Researcher: The target is an AcrR family transcriptional regulator from Dokdonella: MNREESQAQTRQALLAAAAKVIAKHGFGGTSVEDIAKEAGYTRGAFYSNFEGKDDLFIELLRDDHGEMLETFREVFRSTVDIDDLAGRLRMFYGQVFRNSDHCLLWMEARLHAVRHAAFRARLSKLIEENYAHITGFVERYCELTGEAPPIPARELAIGLCSLAESIKFAHIVDPLQVDDGVANRVLELFFGSVMQLDG

The starting minibinder is: GKFDKEIFYDVLDDVIERMKKRRKKDPSSEVKKINRLLIIYLFLFYQDILFTMSSSELSSFLSSLSSDRRRRRR

Computed backbone of the complex, before any changes:
């Protein structure tokens, strides 16, 4: 293993440790030493990879999914029945995200950004990039189907993403009252109404 | 990051084309409902990739999708 590969492994270990510790104790309740210790490394190893806790947090949220998207495309093209895919995505949405630390990390990041202008500037860039991707989804859908969005595509994307995130938070806080059934019915109703899906 | 927009849109385009073909062949309310659910949950899946899901969670889903491609039912 060369030096570049070893540092990449250290960087990934620090990111994984940070996700766990921050989800458990909150961002403000987590120190650089907590992260390094959880990862099995030193404060020096941390600072070799990140300028500080805020820098790590932005990089943790930026997680690169490109290779996995290519894998999804290949699996989808080769064997996936469209009828079955819809059901699997619905089941996956309801099952996997009940325990997702990343959802909690995004909530922590937003709260931190309210109080910290330099972090807010970096987080806003990341959020804008993500909204641009989802806006593109809406625009491609409308273009290919001949549908017109009821409001500008960017605003629709923001509204739909905001609803999805709020429902996840409600489920995390009160899983008995906002269970998978409630979440699915609310999302299916609102998305169907605004995306011209005849729901 | 290394997020590949071309892959993102390529999958969406392919899904929509398949939906259109399916609807032409079978205009039933059942196919219409299935197509509606597919778009909703594809949107939510992509939103979750960007805002909620880690690489390890995504990898786990894709492995599940690959291994359970009707082999146990057939």
């Amino acid at each position: 293993m060369n030096r570049e590969e070893s540092q990449a492994q250290t960087r990934q270990a620090l990111l994984a440790a940070a996700a766990k510790v921050i989800a458990k104790h909150g961002f403000g309740g987590t120190s650089v030493e907590d992260i390094a210790k959880e990862a099995g490394y030193t404060r020096g190893a941390f600072y070799s990879n990140f300028e500080g806790k805020d820098d790590l947090f932005i990089e943790l949220l930026r997680d690169d999914h490109g290779e996995m998207l290519e894998t999804f495309r290949e699996v989808f093209r080769s064997t996936v029945d469209i009828d079955d895919l819809a059901g699997r995505l619905r089941m996956f949405y309801g099952q996997v995200f009940r325990n997702s630390d990343h959802c909690l990390l995004w909530m922590e990041a937003r709260l931190h950004a309210v109080r910290h202008a330099a972090f807010r500037a970096r987080l806003s860039k990341l959020i804008e990039e993500n909204y641009a991707h989802i806006t593109g989804f809406v625009e491609r859908y409308c273009e290919l189907t001949g549908e017109a969005p009821p409001i500008p595509a960017r605003e629709l994307a923001i509204g739909l993403c905001s609803l999805a995130e709020s429902i996840k938070f409600a489920h995390i806080v009160d899983p008995l009252q906002v269970d998978d059934g409630v979440a699915n019915r609310v999302l299916e109703l609102f998305f169907g109404s605004v995306m011209q899906l005849d729901g | 990051g290394k997020f590949d927009k071309e892959i993102f849109y390529d999958v969406l385009d392919d899904v929509i084309e398949r939906m259109k073909k399916r609807r032409k062949k079978d205009p039933s309310s059942e196919v219409k409902k299935i197509n509606r659910l597919l778009i909703i949950y594809l949107f939510l899946f992509y939103q979750d990739i960007l805002f909620t899901m880690s690489s390890s969670e995504l990898s786990s889903f894709l492995s599940s999708l690959s291994s359970d491609r009707r082999r146990r039912r057939r």

Modeller: All structures and binding effects here are model predictions, so experiments might show something different.

Researcher: The first candidate is F43Y+M53W. Binder F43, in helix 2, sits against target I134, F137, L160, C161 and F191; loop residue M53 meets target H65 and F92. Is predicted binding up, down or flat?

Modeller: Flat, so the start remains the working design. Y43 trades target C161 for a hydrogen bond to the A157 backbone, and W53 shifts to target M68. Gains and losses may cancel.

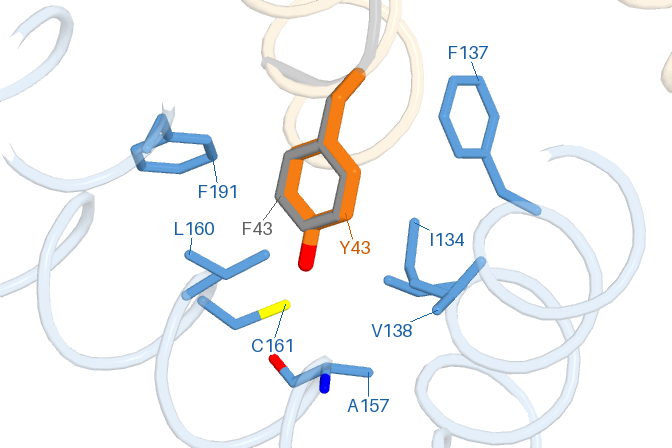
F43Y, with the old side chain gray, the new one orange, and target residues including F137, A157 and F191 blue. Here and below, any dashes link polar atoms that lie close in one sampled model; a bond that most other predictions lack is treated as absent in the text.

Researcher: In helix 2, I34 touches target D83; in helix 3, L65 touches target V75 and R88. Which way does predicted affinity move with I34L+L65E?

Modeller: It stays put, and neither mutation is kept. L34 adds target I82, while E65 has no lasting partner, suggesting its old contacts are dispensable or compensated.

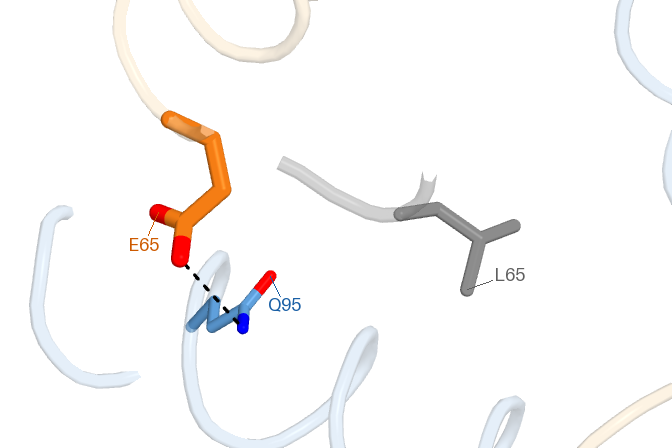
L65E near target Q95, with the old binder laid onto the new pose.

Researcher: Also in helix 2, Y46 rests on target F137 and D48 forms a salt bridge with target K168. Is Y46I+D48V harmful or helpful to the modelled complex?

Modeller: Roughly neutral, so both are dropped. I46 retains target F137, and V48 meets target F92, Y93 and V96. That hydrophobic contact may offset the lost charge pair.

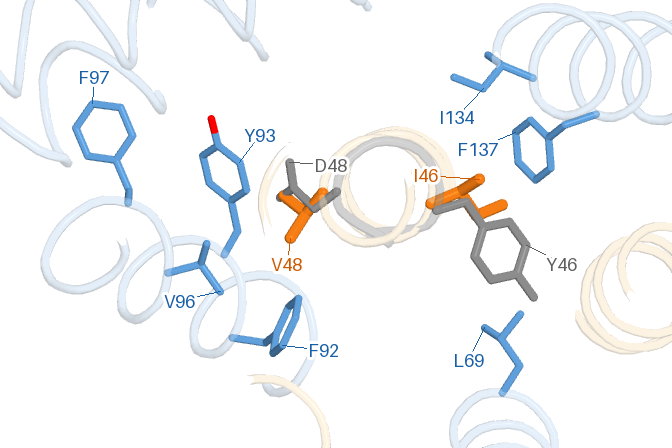
D48V and Y46I among target F92, Y93, V96 and F137.

Researcher: Y46M+R70K replaces that same tyrosine on target F137, plus a helix 3 arginine with no stable contact. Does it weaken or strengthen predicted binding?

Modeller: Neither, and the working design stands. M46 still reaches target F137 and K70 stays free, so an aromatic ring seems unnecessary at binder position 46.

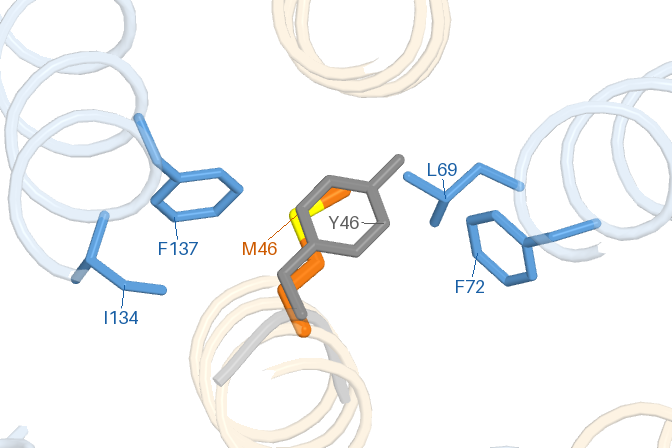
Y46M beside target L69, F72, I134 and F137.

Researcher: Helix 2's L38 lies against target I82, L85 and A86, and binder L65 against target V75 and R88. True or false: compared with the working design, L38Q+L65V changes predicted binding very little.

Modeller: True; neither carries forward. Q38 keeps target A86 and hydrogen-bonds to the I82 backbone, perhaps repaying lost packing. The shorter V65 only grazes target R88.

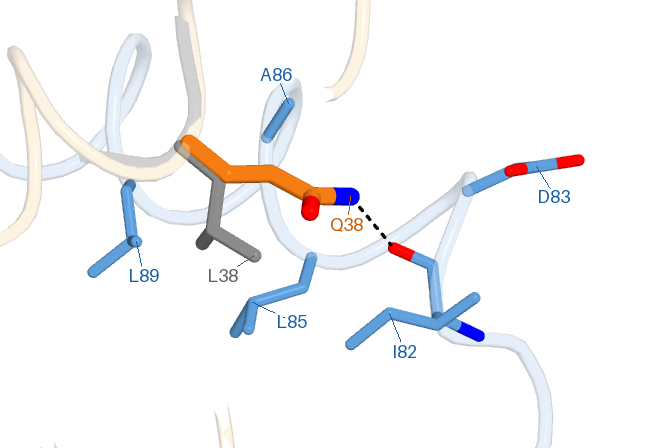
L38Q beside target I82, L85 and A86.

Researcher: Helix 1's I7 contacts target L69, E70 and R73, while helix 3's E57 brushes target F92. Up, down or flat for predicted binding with I7E+E57L?

Modeller: Flat, so nothing is adopted. E7 keeps target R73 but puts its negative charge near target E70. L57 gains target V96 and N99, possibly balancing that repulsion.

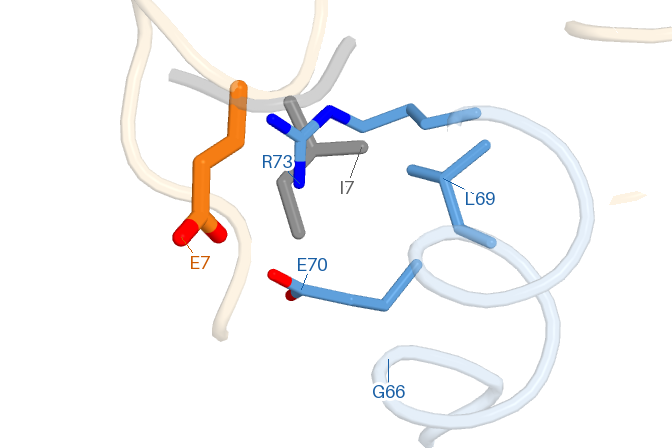
I7E near target L69, E70 and R73.

Researcher: R18G+R70I replaces a helix 1 arginine touching target I82, along with the binder's unengaged R70. Where does expected affinity move?

Modeller: Nowhere, and both arginines stay. Neither new residue holds a target contact, which suggests that binder R18 contributes little here.

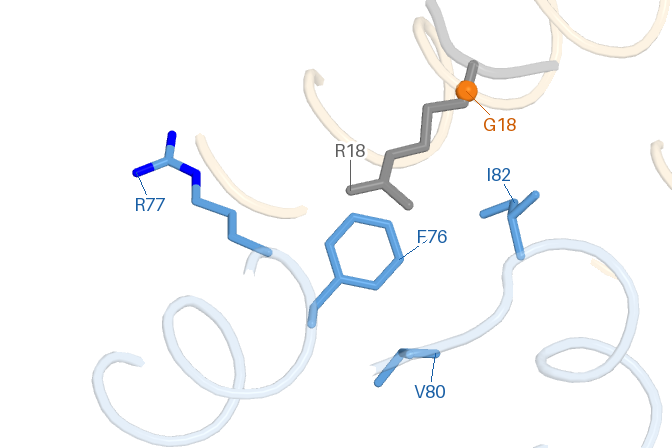
R18G near target F76, V80 and I82.

Researcher: In helix 2, I34 leans on target D83, and Q47 touches target C161 while hydrogen-bonding to E165. Is I34T+Q47I predicted to harm or help the complex?

Modeller: To help, and this becomes the working design. T34 hydrogen-bonds to target D83. I47 gives up glutamine's hydrogen bond and nestles among target I134, L160, C161, A164 and F191. Both plausibly match their surroundings better, a hydroxyl beside an acid and a hydrocarbon in a greasy pocket, but neither can be credited alone.

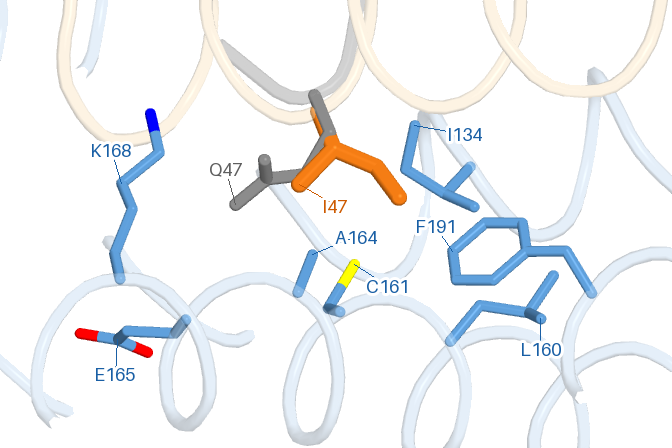
Q47I among target I134, L160, C161, E165 and F191.

Researcher: On that design's helix 3, F61 contacts target F92 and V96, and D68 skims target R88 and F92. Does F61V+D68N weaken or strengthen modelled binding?

Modeller: It holds steady, so neither is retained. V61 reaches both of the ring's partners, which may be enough, and N68 loses only marginal contacts.

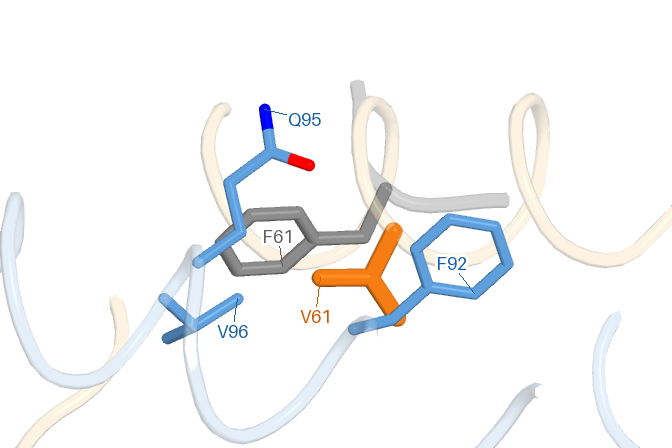
F61V beside target F92, Q95 and V96.

Researcher: Binder Y46 now hydrogen-bonds to target H133 and lies against I134 and F137; binder E57 hydrogen-bonds to target S100. True or false: Y46A+E57I hardly changes predicted binding.

Modeller: True, and both are set aside. A46 keeps only target F137, while I57 finds target F92 and N99. Either the tyrosine adds little or new packing elsewhere masks its loss.

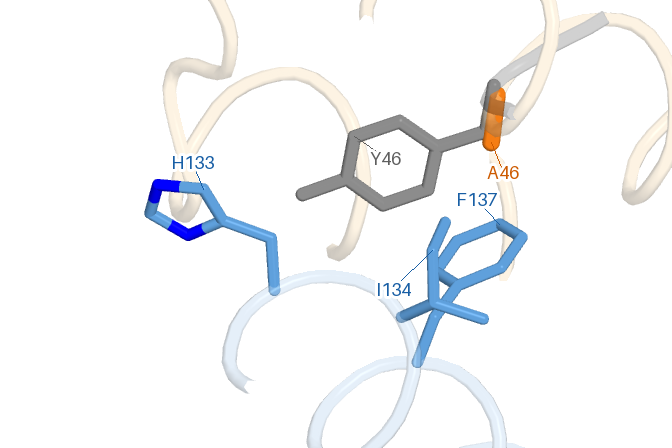
Y46A facing target H133, I134 and F137.

Researcher: D4S+E57D alters a loop aspartate just brushing target L69 and shortens the glutamate bonded to target S100. Is computed binding up, down or flat?

Modeller: Flat, leaving the working design unchanged. S4 only grazes target L69 and H133, and D57 moves to target V96. Both positions appear peripheral.

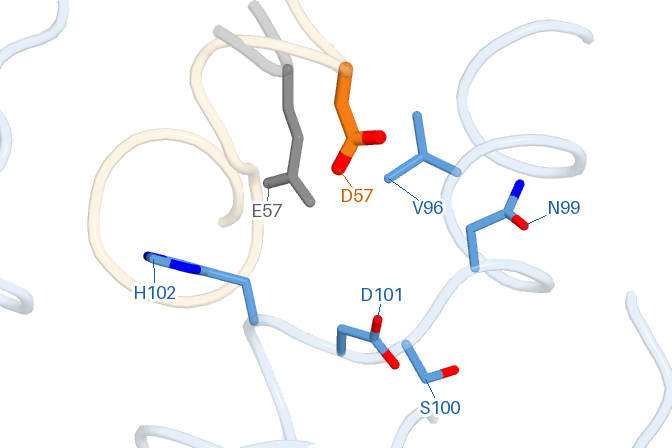
E57D near target V96, N99 and S100.

Researcher: Helix 1's K5 scarcely reaches target H133, and helix 2's I49 rests on target H65. In which direction does K5P+I49V move predicted affinity?

Modeller: Upward, and both join the working design. P5 settles against target H133. V49 contacts target L69 and makes a backbone hydrogen bond to H65. Binder F45 gains target L89 and F92, although binder D48 loses its salt bridge. Proline may steady the start of its helix and valine may allow closer seating, but their contributions cannot be separated.

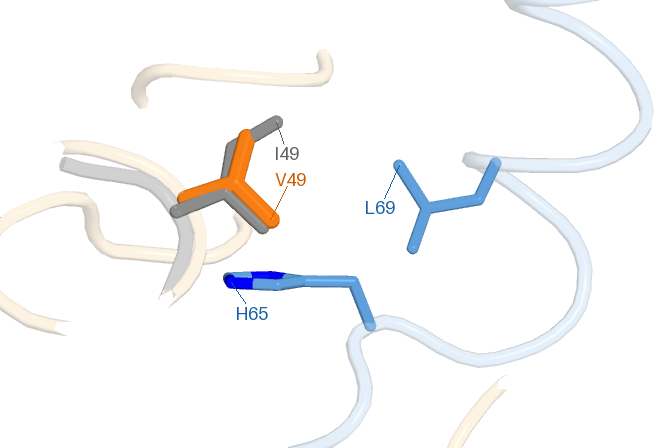
I49V beside target H65 and L69.

Researcher: In helix 2, L44 touches target Y93, L187 and F191, and L50 touches target N130, H133 and I134. Is L44N+L50V harmful or helpful in the prediction?

Modeller: Neither, so the leucines remain. V50 preserves those contacts and a backbone hydrogen bond to target N130. N44 loses target L187, perhaps offset by binder D48 pairing with target K168 again.

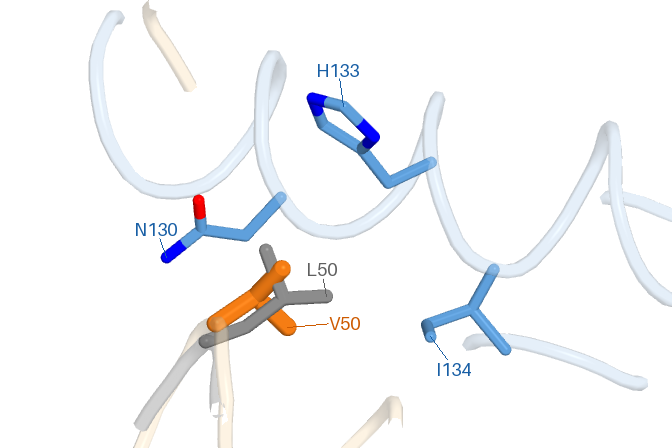
L50V against target N130, H133 and I134.

Researcher: Binder L38 now contacts target L85 and A86, while binder I47 sits among target I134, L160, C161 and F191. Does L38Q+I47V weaken or strengthen predicted binding?

Modeller: It weakens it, and both are discarded. Q38 again bonds to the target's I82 backbone, while V47 loses target L160 and F191. Since L38Q appeared in a neutral candidate, an underfilled pocket at position 47 is the likelier cause, though that earlier background and partner mutation differed.

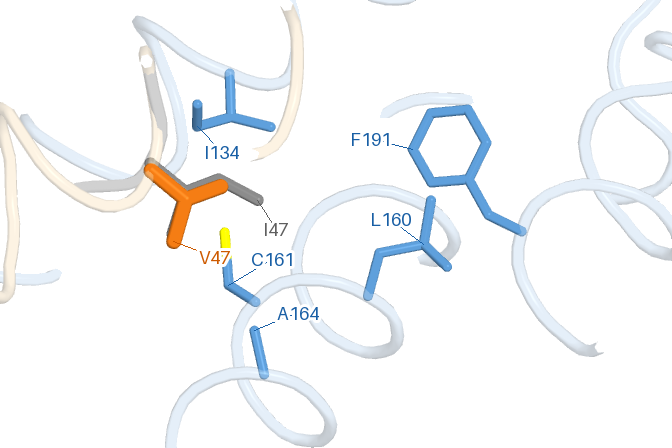
I47V among target I134, L160, C161 and F191.

Researcher: In helix 3, L62 meets target M68, T71 and F72, and R69 brushes target S78. True or false: L62V+R69A leaves expected binding much the same.

Modeller: True, so neither is taken up. V62 keeps the same partners and A69 gives up only a faint contact, probably too little to matter.

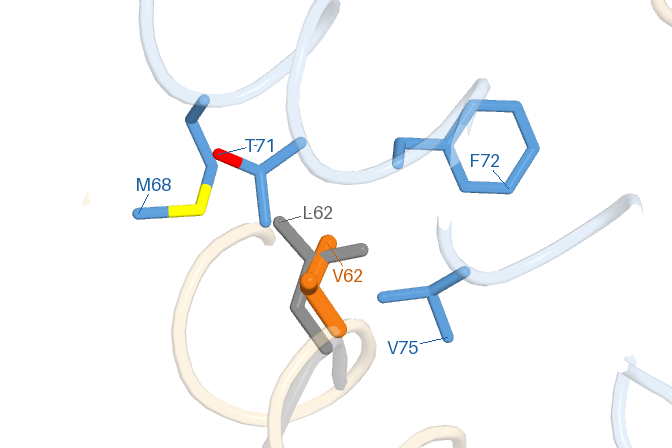
L62V beside target M68, T71 and F72.

Researcher: Helix 2's Y41 lies against target L89, R90, Y93 and E188, hydrogen-bonding to N184 and E188. Binder E57 now bonds to target N99. Up, down or flat for modelled binding with Y41H+E57M?

Modeller: Flat, and neither is kept. H41 preserves those hydrogen bonds and most of the packing, so another polar ring apparently serves. M57 rests against target N99.

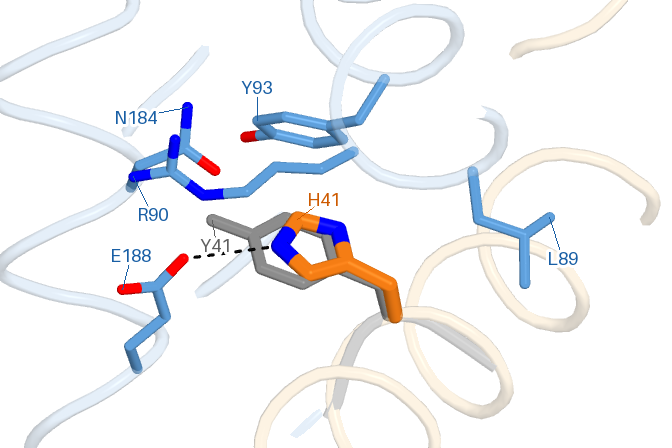
Y41H among target L89, R90, Y93, N184 and E188.

Researcher: Which design is best overall?

Modeller: The one carrying K5P+I34T+Q47I+I49V, predicted to bind far better than the start, with a confidently modelled interface: GKFDPEIFYDVLDDVIERMKKRRKKDPSSEVKKTNRLLIIYLFLFYIDVLFTMSSSELSSFLSSLSSDRRRRRR

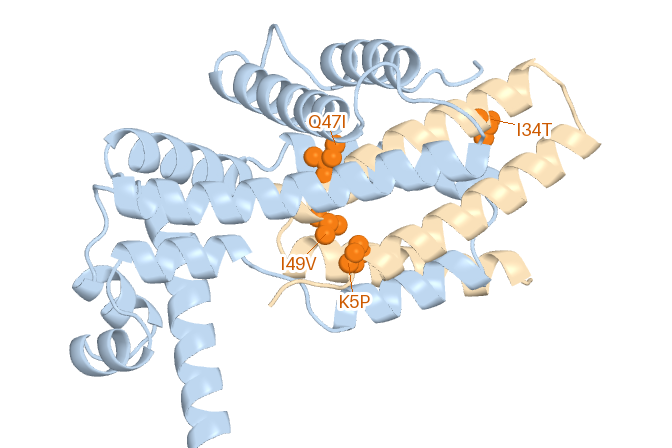
The final complex, with the target pale blue, the binder pale orange and side chains that differ from the start as orange spheres.

Researcher: What does this target want from a binder?

Modeller: The predictions favor a largely hydrophobic helix 2 at the core. Binder position 47 suits isoleucine, long enough to reach target L160 and F191, alongside the binder's aromatic F43, F45 and F51. A polar ring at binder position 41 reaches target N184 and E188. Threonine at 34 beside target D83, proline at 5 against target H133 and valine at 49 against target L69 are also favored, though each gain comes from a pair of mutations.

Helix 1 adds nonpolar packing, plus salt bridges from binder D10 and D13 to target R73, R77 and R140, which no mutation tests directly. Binder position 46 and the sampled helix 3 positions tolerate change without predicted gain. The thing to avoid is shortening position 47 while making 38 polar, and merely trading one peripheral contact for another is expected to achieve little.